# A minibinder against an assimilatory nitrite reductase small subunit

The starting design is an 88-residue helical minibinder set against the small subunit of assimilatory nitrite reductase [NAD(P)H] from Planctomycetota. All structures and binding outcomes here are computed predictions, not measurements.

Target: MSEFETVGKVSDFEENVGQAHPVNGRMVAVFMRNGEFSAIDDLCPHMGASLAEGHVEEDTVTCPWHAWRFCIKDGTWEDNPRVKVDSFEVRVVGEDVQVRVND

Starting design: SYEPVREMVEWIKENMHLNFNKPEDAFKALFMLMTVMGYSTRAYFQVKMRVEKDEELLNELKRLLKELFGDPDKGAKKFEEFIKRVRQ

Predicted structure:
């Protein structure tokens, strides 16, 4: 089981603005919405575009290259939730936002 | 059991129009099928990167997808065996 890694402070994140962070050999898109943090694989499956750079509306992010929409909380594809990208554990300890990638 | 694979094949047929002669469409199907088979996104990219750089593997993926979509019950085992072999 891998350790949590700090990706930033709570104050570094803006509502509906994703940030891409390397964690344990993976690029991870981190989002904050309504005070809640979430993390999914940053690589859009189609062509590898950064999901952190996508438009966030409600609980979904739109891939900037191909308009596929994924839930920022669990990585599920909007059109069929049986299809998803990886999602990761996020926690806040003090002011630190931390992500754990178990690979 | 390959029931999730059969269900995904039927969903794709009903909701999408994929042309497996196009590598982009073959990789879309690969991603969706690998997801329901329990593979991670990392595993999908591992397979994609190897297949897209090898004409023989790409042609095999296309053929296996055509067989799978023609008869999911018959094609699913070969499809998984391909994924496992490419990942080795």
């Amino acid at each position: 089981m891998s350790e949590f890694e700090t990706v930033g402070k709570v104050s570094d994140f803006e509502e509906n603005v994703g940030q891409a962070h390397p964690v344990n050999g993976r690029m991870v898109a981190v989002f904050m919405r309504n005070g809640e943090f979430s993390a999914i694989d940053d690589l859009c499956p189609h062509m590898g575009a950064s999901l952190a750079e996508g438009h966030v509306e409600e609980d979904t992010v739109t891939c900037p290259w191909h308009a596929w929409r994924f839930c920022i909380k669990d990585g599920t594809w909007e059109d069929n939730p049986r299809v998803k990208v990886d999602s990761f554990e996020v926690r806040v300890v003090g002011e630190d936002v931390q992500v754990r990638v178990n690979d | 059991s390959y029931e999730p694979v059969r269900e995904m094949v039927e969903w794709i047929k009903e909701n999408m129009h994929l042309n497996f002669n196009k590598p982009e469409d073959a990789f879309k199907a690969l991603f969706m099928l690998m997801t329901v088979m329990g593979y991670s996104t990392r595993a999908y990219f591992q397979v994609k990167m190897r297949v897209e750089k090898d004409e023989e593997l790409l042609n095999e993926l296309k053929r296996l997808l055509k067989e799978l979509f023609g008869d999911p019950d018959k094609g699913a085992k070969k499809f998984e065996e391909f994924i496992k072999r490419v990942r080795q």

Three binder helices meet a site made mostly of loops. The first lies against target Trp77 through Val83, the second spans His46, Trp68, Val83 and Lys84, and the third reaches Arg26, Leu43, Pro45 and Asp86. Each variant is built on and compared with the working design, the best so far. Mutations always refer to the binder.

## Glu24Tyr

Binder Glu24, in the second helix, hydrogen-bonds to target His46. Glu24Tyr is predicted to harm binding. Tyrosine touches target His46 and Met47 and hydrogen-bonds to His66, but apparently this does not compensate for losing the carboxylate beside His46.

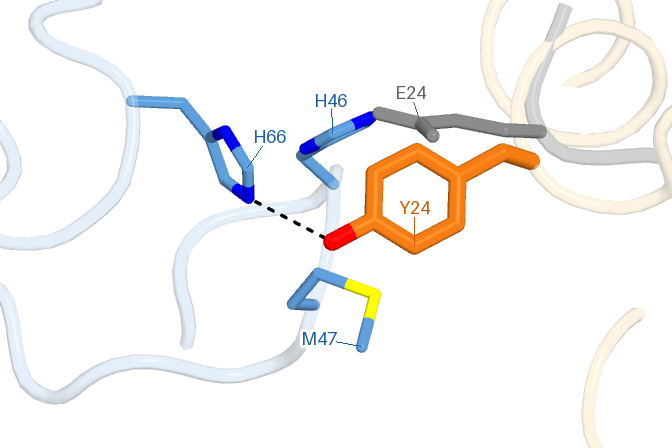
Glu24Tyr with target His46, Met47 and His66, showing the old side chain in gray, the new in orange and target residues in blue. Only one of the repeated predictions is pictured each time, with dashes for its possible hydrogen bonds; the text goes by what most predictions agree on, which may be fewer bonds.

## Met32Ile

Binder Met32, in the second helix, rests against target Trp77 and Val83. With Met32Ile, the modelled complex seems much more loosely bound. Isoleucine keeps both partners, while binder Met8 gains target Arg82 and binder Lys28 loses target His46. These small shifts do not explain so large a drop.

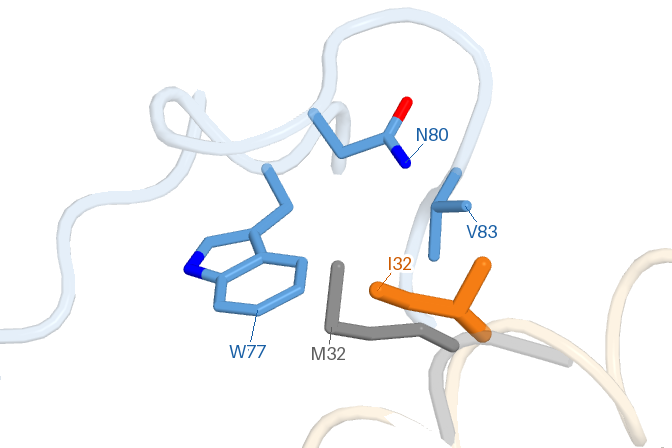
Met32Ile with target Trp77, Asn80 and Val83.

## Arg42Asn

Binder Arg42, in the third helix, forms a salt bridge with target Asp103 but lies beside the like-charged Arg26. Following Arg42Asn, predicted binding is essentially unaltered. Asparagine touches only Arg26, so the lost attraction and relieved repulsion may cancel.

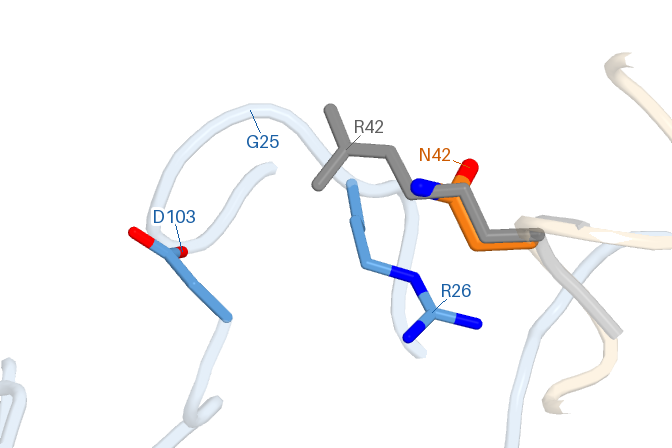
Arg42Asn with target Gly25, Arg26 and Asp103.

## Glu24Arg

Glu24Arg reverses the charge of the binder residue that hydrogen-bonds to target His46. The variant is predicted to underperform the working design. Arginine still touches His46 but, like tyrosine, makes no hydrogen bond to it, suggesting that an acceptor suits this histidine.

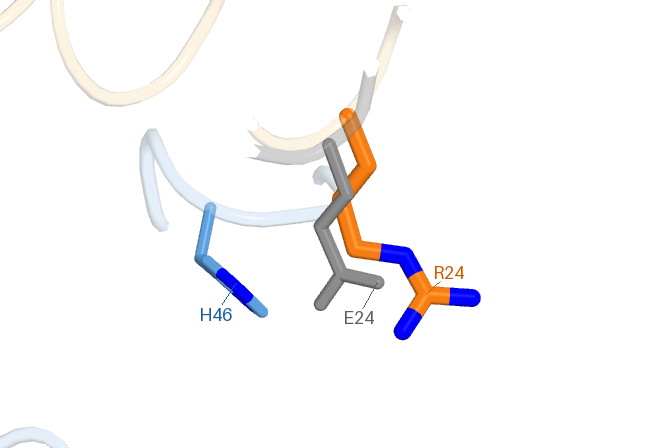
Glu24Arg with target His46.

## Phe31Leu

Binder Phe31, in the second helix, sits among target Pro45, Trp68, Val83 and Lys84. Phe31Leu leaves a much weaker binder in the prediction. The variant cannot be placed reliably on the target, perhaps because leucine lacks the broad ring needed to span these residues.

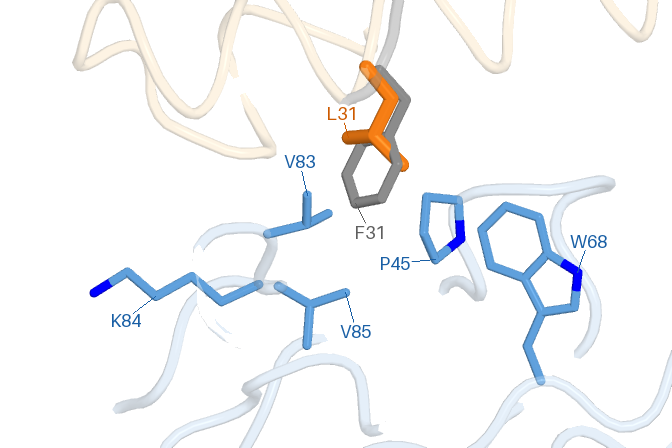
Phe31Leu with target Pro45, Trp68, Val83, Lys84 and Val85.

## Lys28Asp

Binder Lys28, in the second helix, lies against target His46 and Trp68. Lys28Asp is predicted to bind more tightly than the working design. Aspartate keeps both contacts and adds a hydrogen bond to His46, plausibly because a carboxylate can accept one where lysine cannot. Asp28 is carried forward.

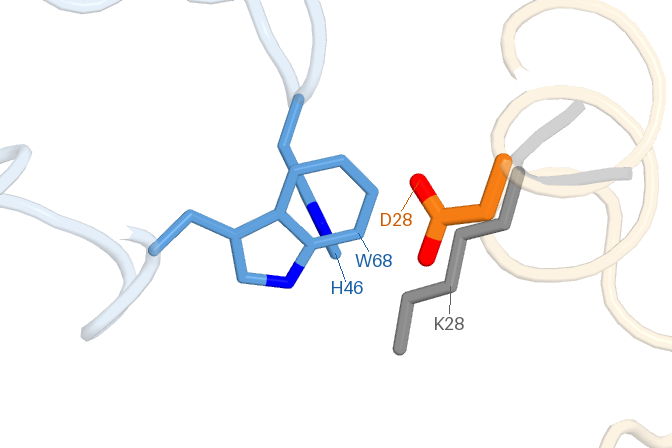
Lys28Asp with target His46 and Trp68.

## Asp28Gly and Phe45Tyr

Binder Asp28 engages target His46 and Trp68, while binder Phe45, in the third helix, covers target Leu43 and Pro45. Together, Asp28Gly and Phe45Tyr are very harmful to predicted binding. Glycine makes no lasting contact and may destabilize the helix. Tyrosine hydrogen-bonds to the backbone of target Leu43 and Cys44 but loses Pro45. Either mutation could be responsible.

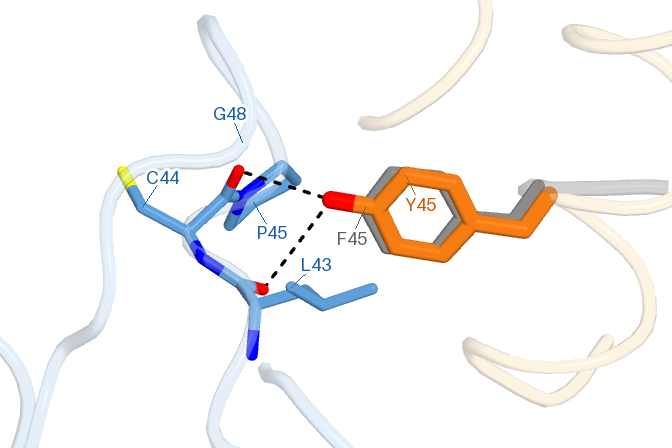
Phe45Tyr with target Leu43, Cys44, Pro45 and Gly48.

## Met32Ile with Asp28 in place

Met32Ile again replaces the methionine against target Trp77 and Val83, now in the Asp28 background. The modelled complex seems about as tightly bound as before. Isoleucine additionally reaches target Trp68, binder Met8 gains target Arg82, and binder Phe31 gains target Val85. The effect of this mutation evidently depends on its surroundings, and Met32 stays in the working design.

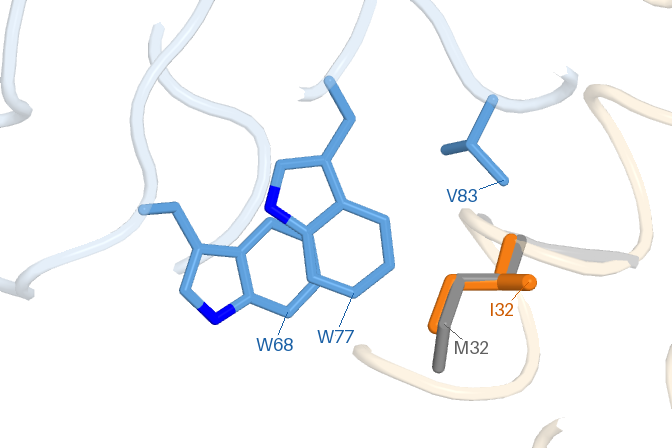
Met32Ile with target Trp68, Trp77 and Val83.

## Phe45Glu

Binder Phe45 presents its ring to target Leu43 and Pro45. Following Phe45Glu, predicted binding is reduced. Glutamate keeps Leu43, loses Pro45 and brings a negative charge near target Asp41. Both the lost nonpolar surface and the repulsion probably contribute.

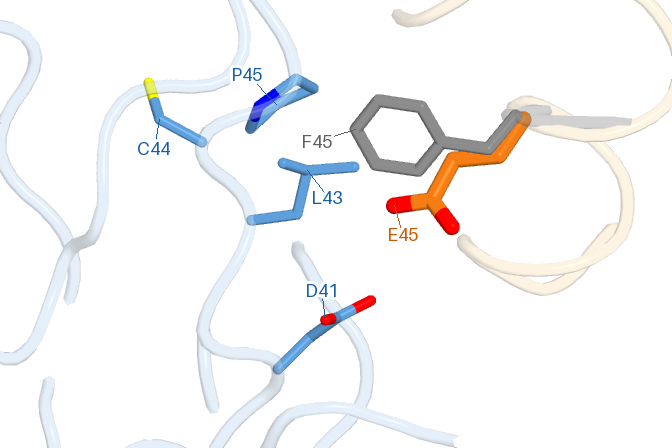
Phe45Glu with target Asp41, Leu43, Cys44 and Pro45.

## Met32Phe and Phe45Val

Binder Met32 touches target Trp77 and Val83, and binder Phe45 touches target Leu43 and Pro45. The Met32Phe and Phe45Val variant is predicted to fall short of the working design. Phe32 adds target Trp68, but Val45 loses Pro45, and binder Met8 and Met16 lose target Val83 and Trp77, respectively. Crowding at position 32 or too little bulk at position 45 could explain this.

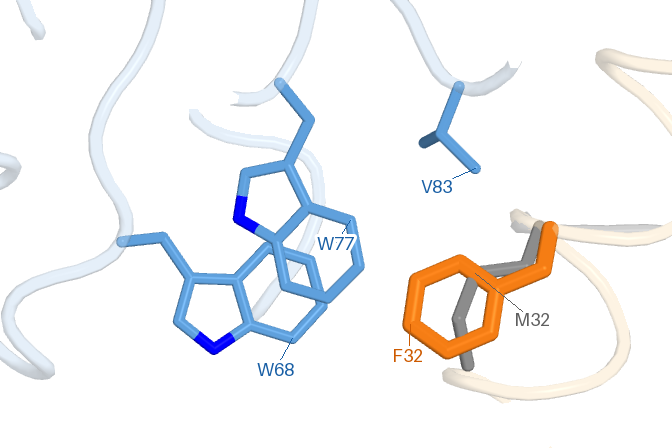
Met32Phe with target Trp68, Trp77 and Val83.

## Met8Tyr

Binder Met8, in the first helix, contacts target Val83. Met8Tyr makes the design a much weaker binder by prediction. No dependable binding arrangement emerges, possibly because a rigid ring cannot fit where flexible methionine does.

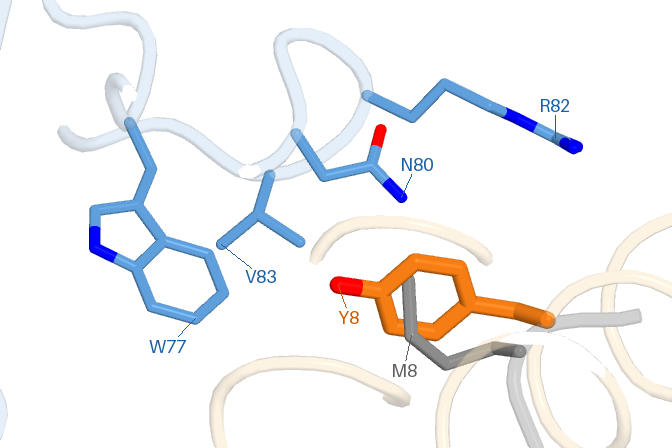
Met8Tyr with target Trp77, Asn80, Arg82 and Val83.

## Arg42Leu

Binder Arg42 lies between target Arg26 and its salt-bridge partner Asp103. Predicted binding of Arg42Leu is probably indistinguishable from that of the working design. Leucine touches only Arg26, and binder Glu24 loses its hydrogen bond to target His46. As with asparagine, the salt bridge appears dispensable.

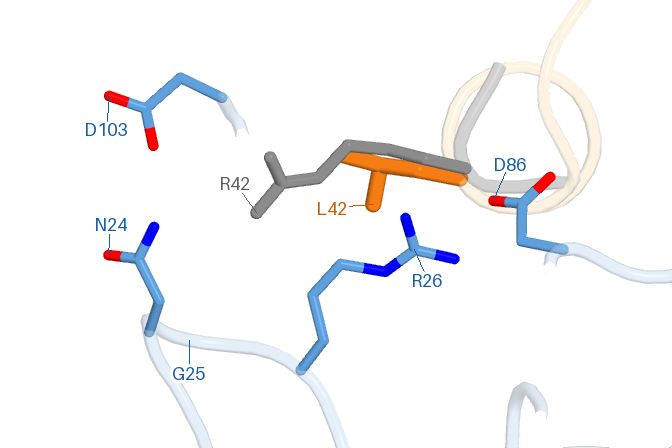
Arg42Leu with target Asn24, Gly25, Arg26, Asp86 and Asp103.

## Phe31Val

Binder Phe31 bridges target Pro45 and Trp68 on one hand and Val83 and Lys84 on the other. Phe31Val is predicted to be very damaging to binding. Valine retains only Pro45 and Trp68, although binder Thr41 gains a hydrogen bond to target Asp41 and a contact with Val85. Like leucine, valine is probably too small for this site.

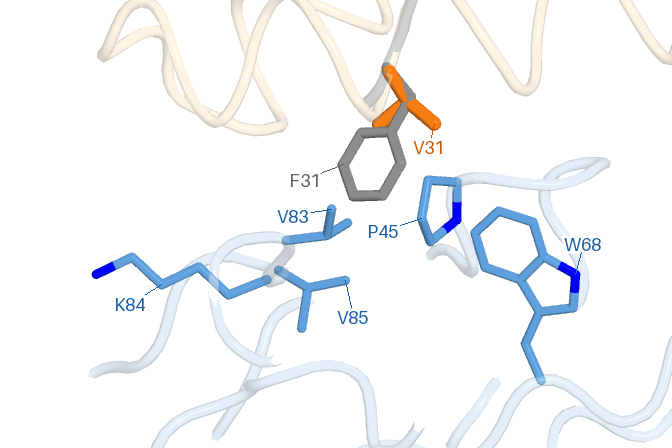
Phe31Val with target Pro45, Trp68, Val83, Lys84 and Val85.

## Lys48Arg

Binder Lys48, in the third helix, only grazes target Pro45. With Lys48Arg, the modelled complex seems about as tightly bound. Arginine hydrogen-bonds to the backbone of target Pro45 and His46, but such peripheral bonds may do little more than replace bonds to water. Lys48 is retained.

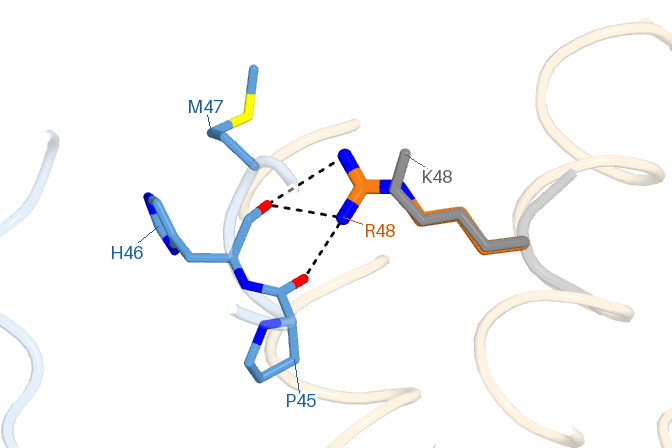
Lys48Arg with target Pro45, His46 and Met47.

## Trp11Gln and Phe45Trp

Binder Trp11, in the first helix, lies against target Trp77, Asp79 and Asn80, and binder Phe45 against target Leu43 and Pro45. Following Trp11Gln and Phe45Trp, predicted binding is reduced. Gln11 keeps only Asn80, through a hydrogen bond, whereas Trp45 keeps its partners and adds target Gly48. Losing the ring at position 11 is a plausible cause, though neither mutation is tested alone.

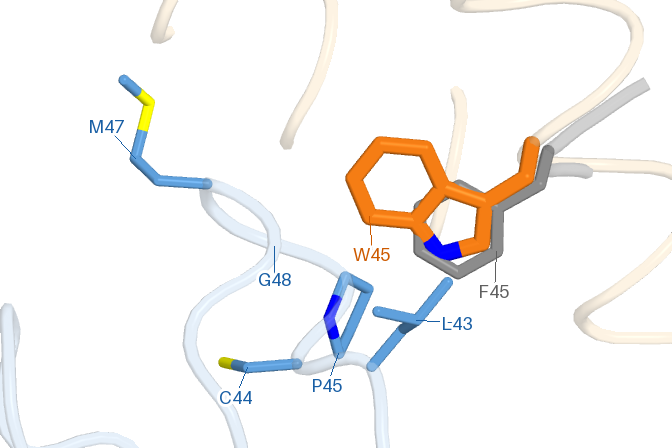
Phe45Trp with target Leu43, Cys44, Pro45, Met47 and Gly48.

## Arg42Lys

Binder Arg42 pairs with target Asp103 while sitting close to the positive Arg26. The Arg42Lys variant is predicted to outperform the working design. Lysine touches Arg26 without the close approach of like charges, the salt bridge disappears, and binder Phe45 gains target Gly48. Asparagine and leucine also remove the repulsion, so that alone cannot explain the gain. Lys42 is carried forward.

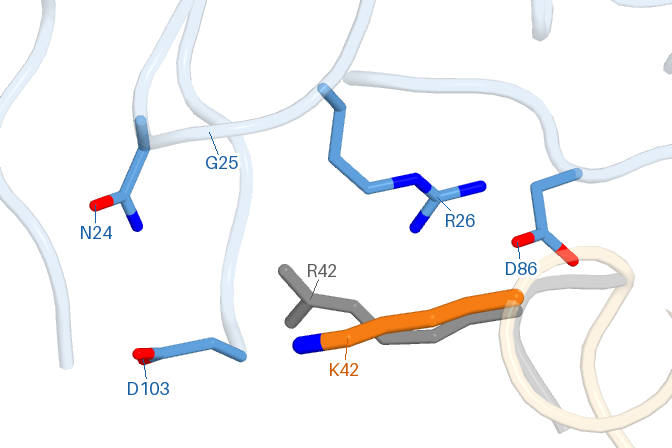
Arg42Lys with target Asn24, Gly25, Arg26, Asp86 and Asp103.

## Met32Ile and Thr35Ser

Binder Met32 contacts target Trp77 and Val83. One helical turn away, binder Thr35 touches Val83 and hydrogen-bonds to the backbone of target Lys84. Met32Ile and Thr35Ser together yield a stronger binder in the prediction. Ile32 trades Val83 for target Trp68, Ser35 preserves the threonine's interactions, and binder Met8 shifts from Val83 to target Arg82. The smaller serine may give isoleucine room to settle, but neither mutation is isolated in this background. Both are kept.

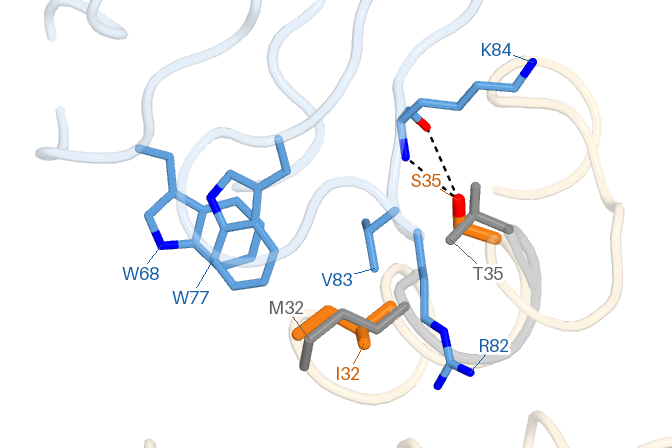
Thr35Ser and Met32Ile with target Trp68, Trp77, Arg82, Val83 and Lys84.

## The final design and what the target favors

The best design carries Lys28Asp, Met32Ile, Thr35Ser and Arg42Lys. It is predicted to bind far better than the starting design, with a confidently modelled interface.

Final design: SYEPVREMVEWIKENMHLNFNKPEDAFDALFILMSVMGYSTKAYFQVKMRVEKDEELLNELKRLLKELFGDPDKGAKKFEEFIKRVRQ

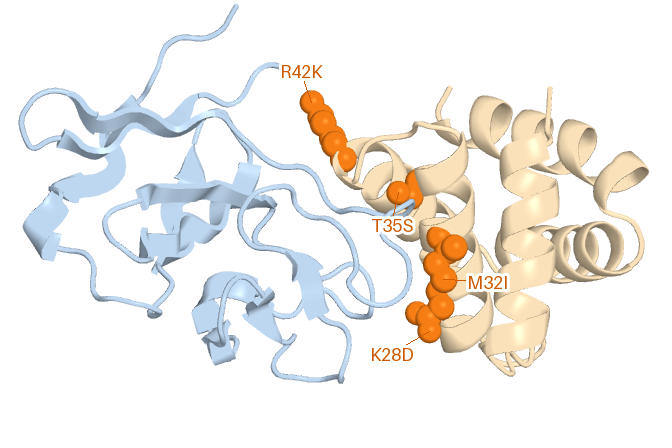
The final complex, with the target in pale blue, the binder in pale orange and side chains that differ from the start as orange spheres.

The predictions favor a nonpolar center, with binder Phe31 spanning target Pro45, Trp68, Val83 and Lys84. Binder Phe45 over target Leu43 and Pro45, Trp11 against target Trp77, and a flexible Met8 flank it, although the evidence for Trp11 comes only from a double mutant. Isoleucine at position 32, against the target's Trp68 and Trp77, is favored only in the design that also has Ser35 and Lys42.

Among polar positions, the predictions favor a carboxylate near target His46, supplied by binder Asp28, and lysine at position 42, where neutral residues are merely tolerated. The final model also keeps binder Glu7 paired with target Arg82, Thr41 hydrogen-bonded to target Asp86, and Tyr44 hydrogen-bonded to the backbone of target Pro45, though none of these positions is varied.

The predictions disfavor smaller aliphatic residues at binder position 31, tyrosine at 8, tyrosine or arginine at 24, and a negative charge at 45 near target Asp41. Extra hydrogen bonds at the rim do not by themselves improve predicted binding.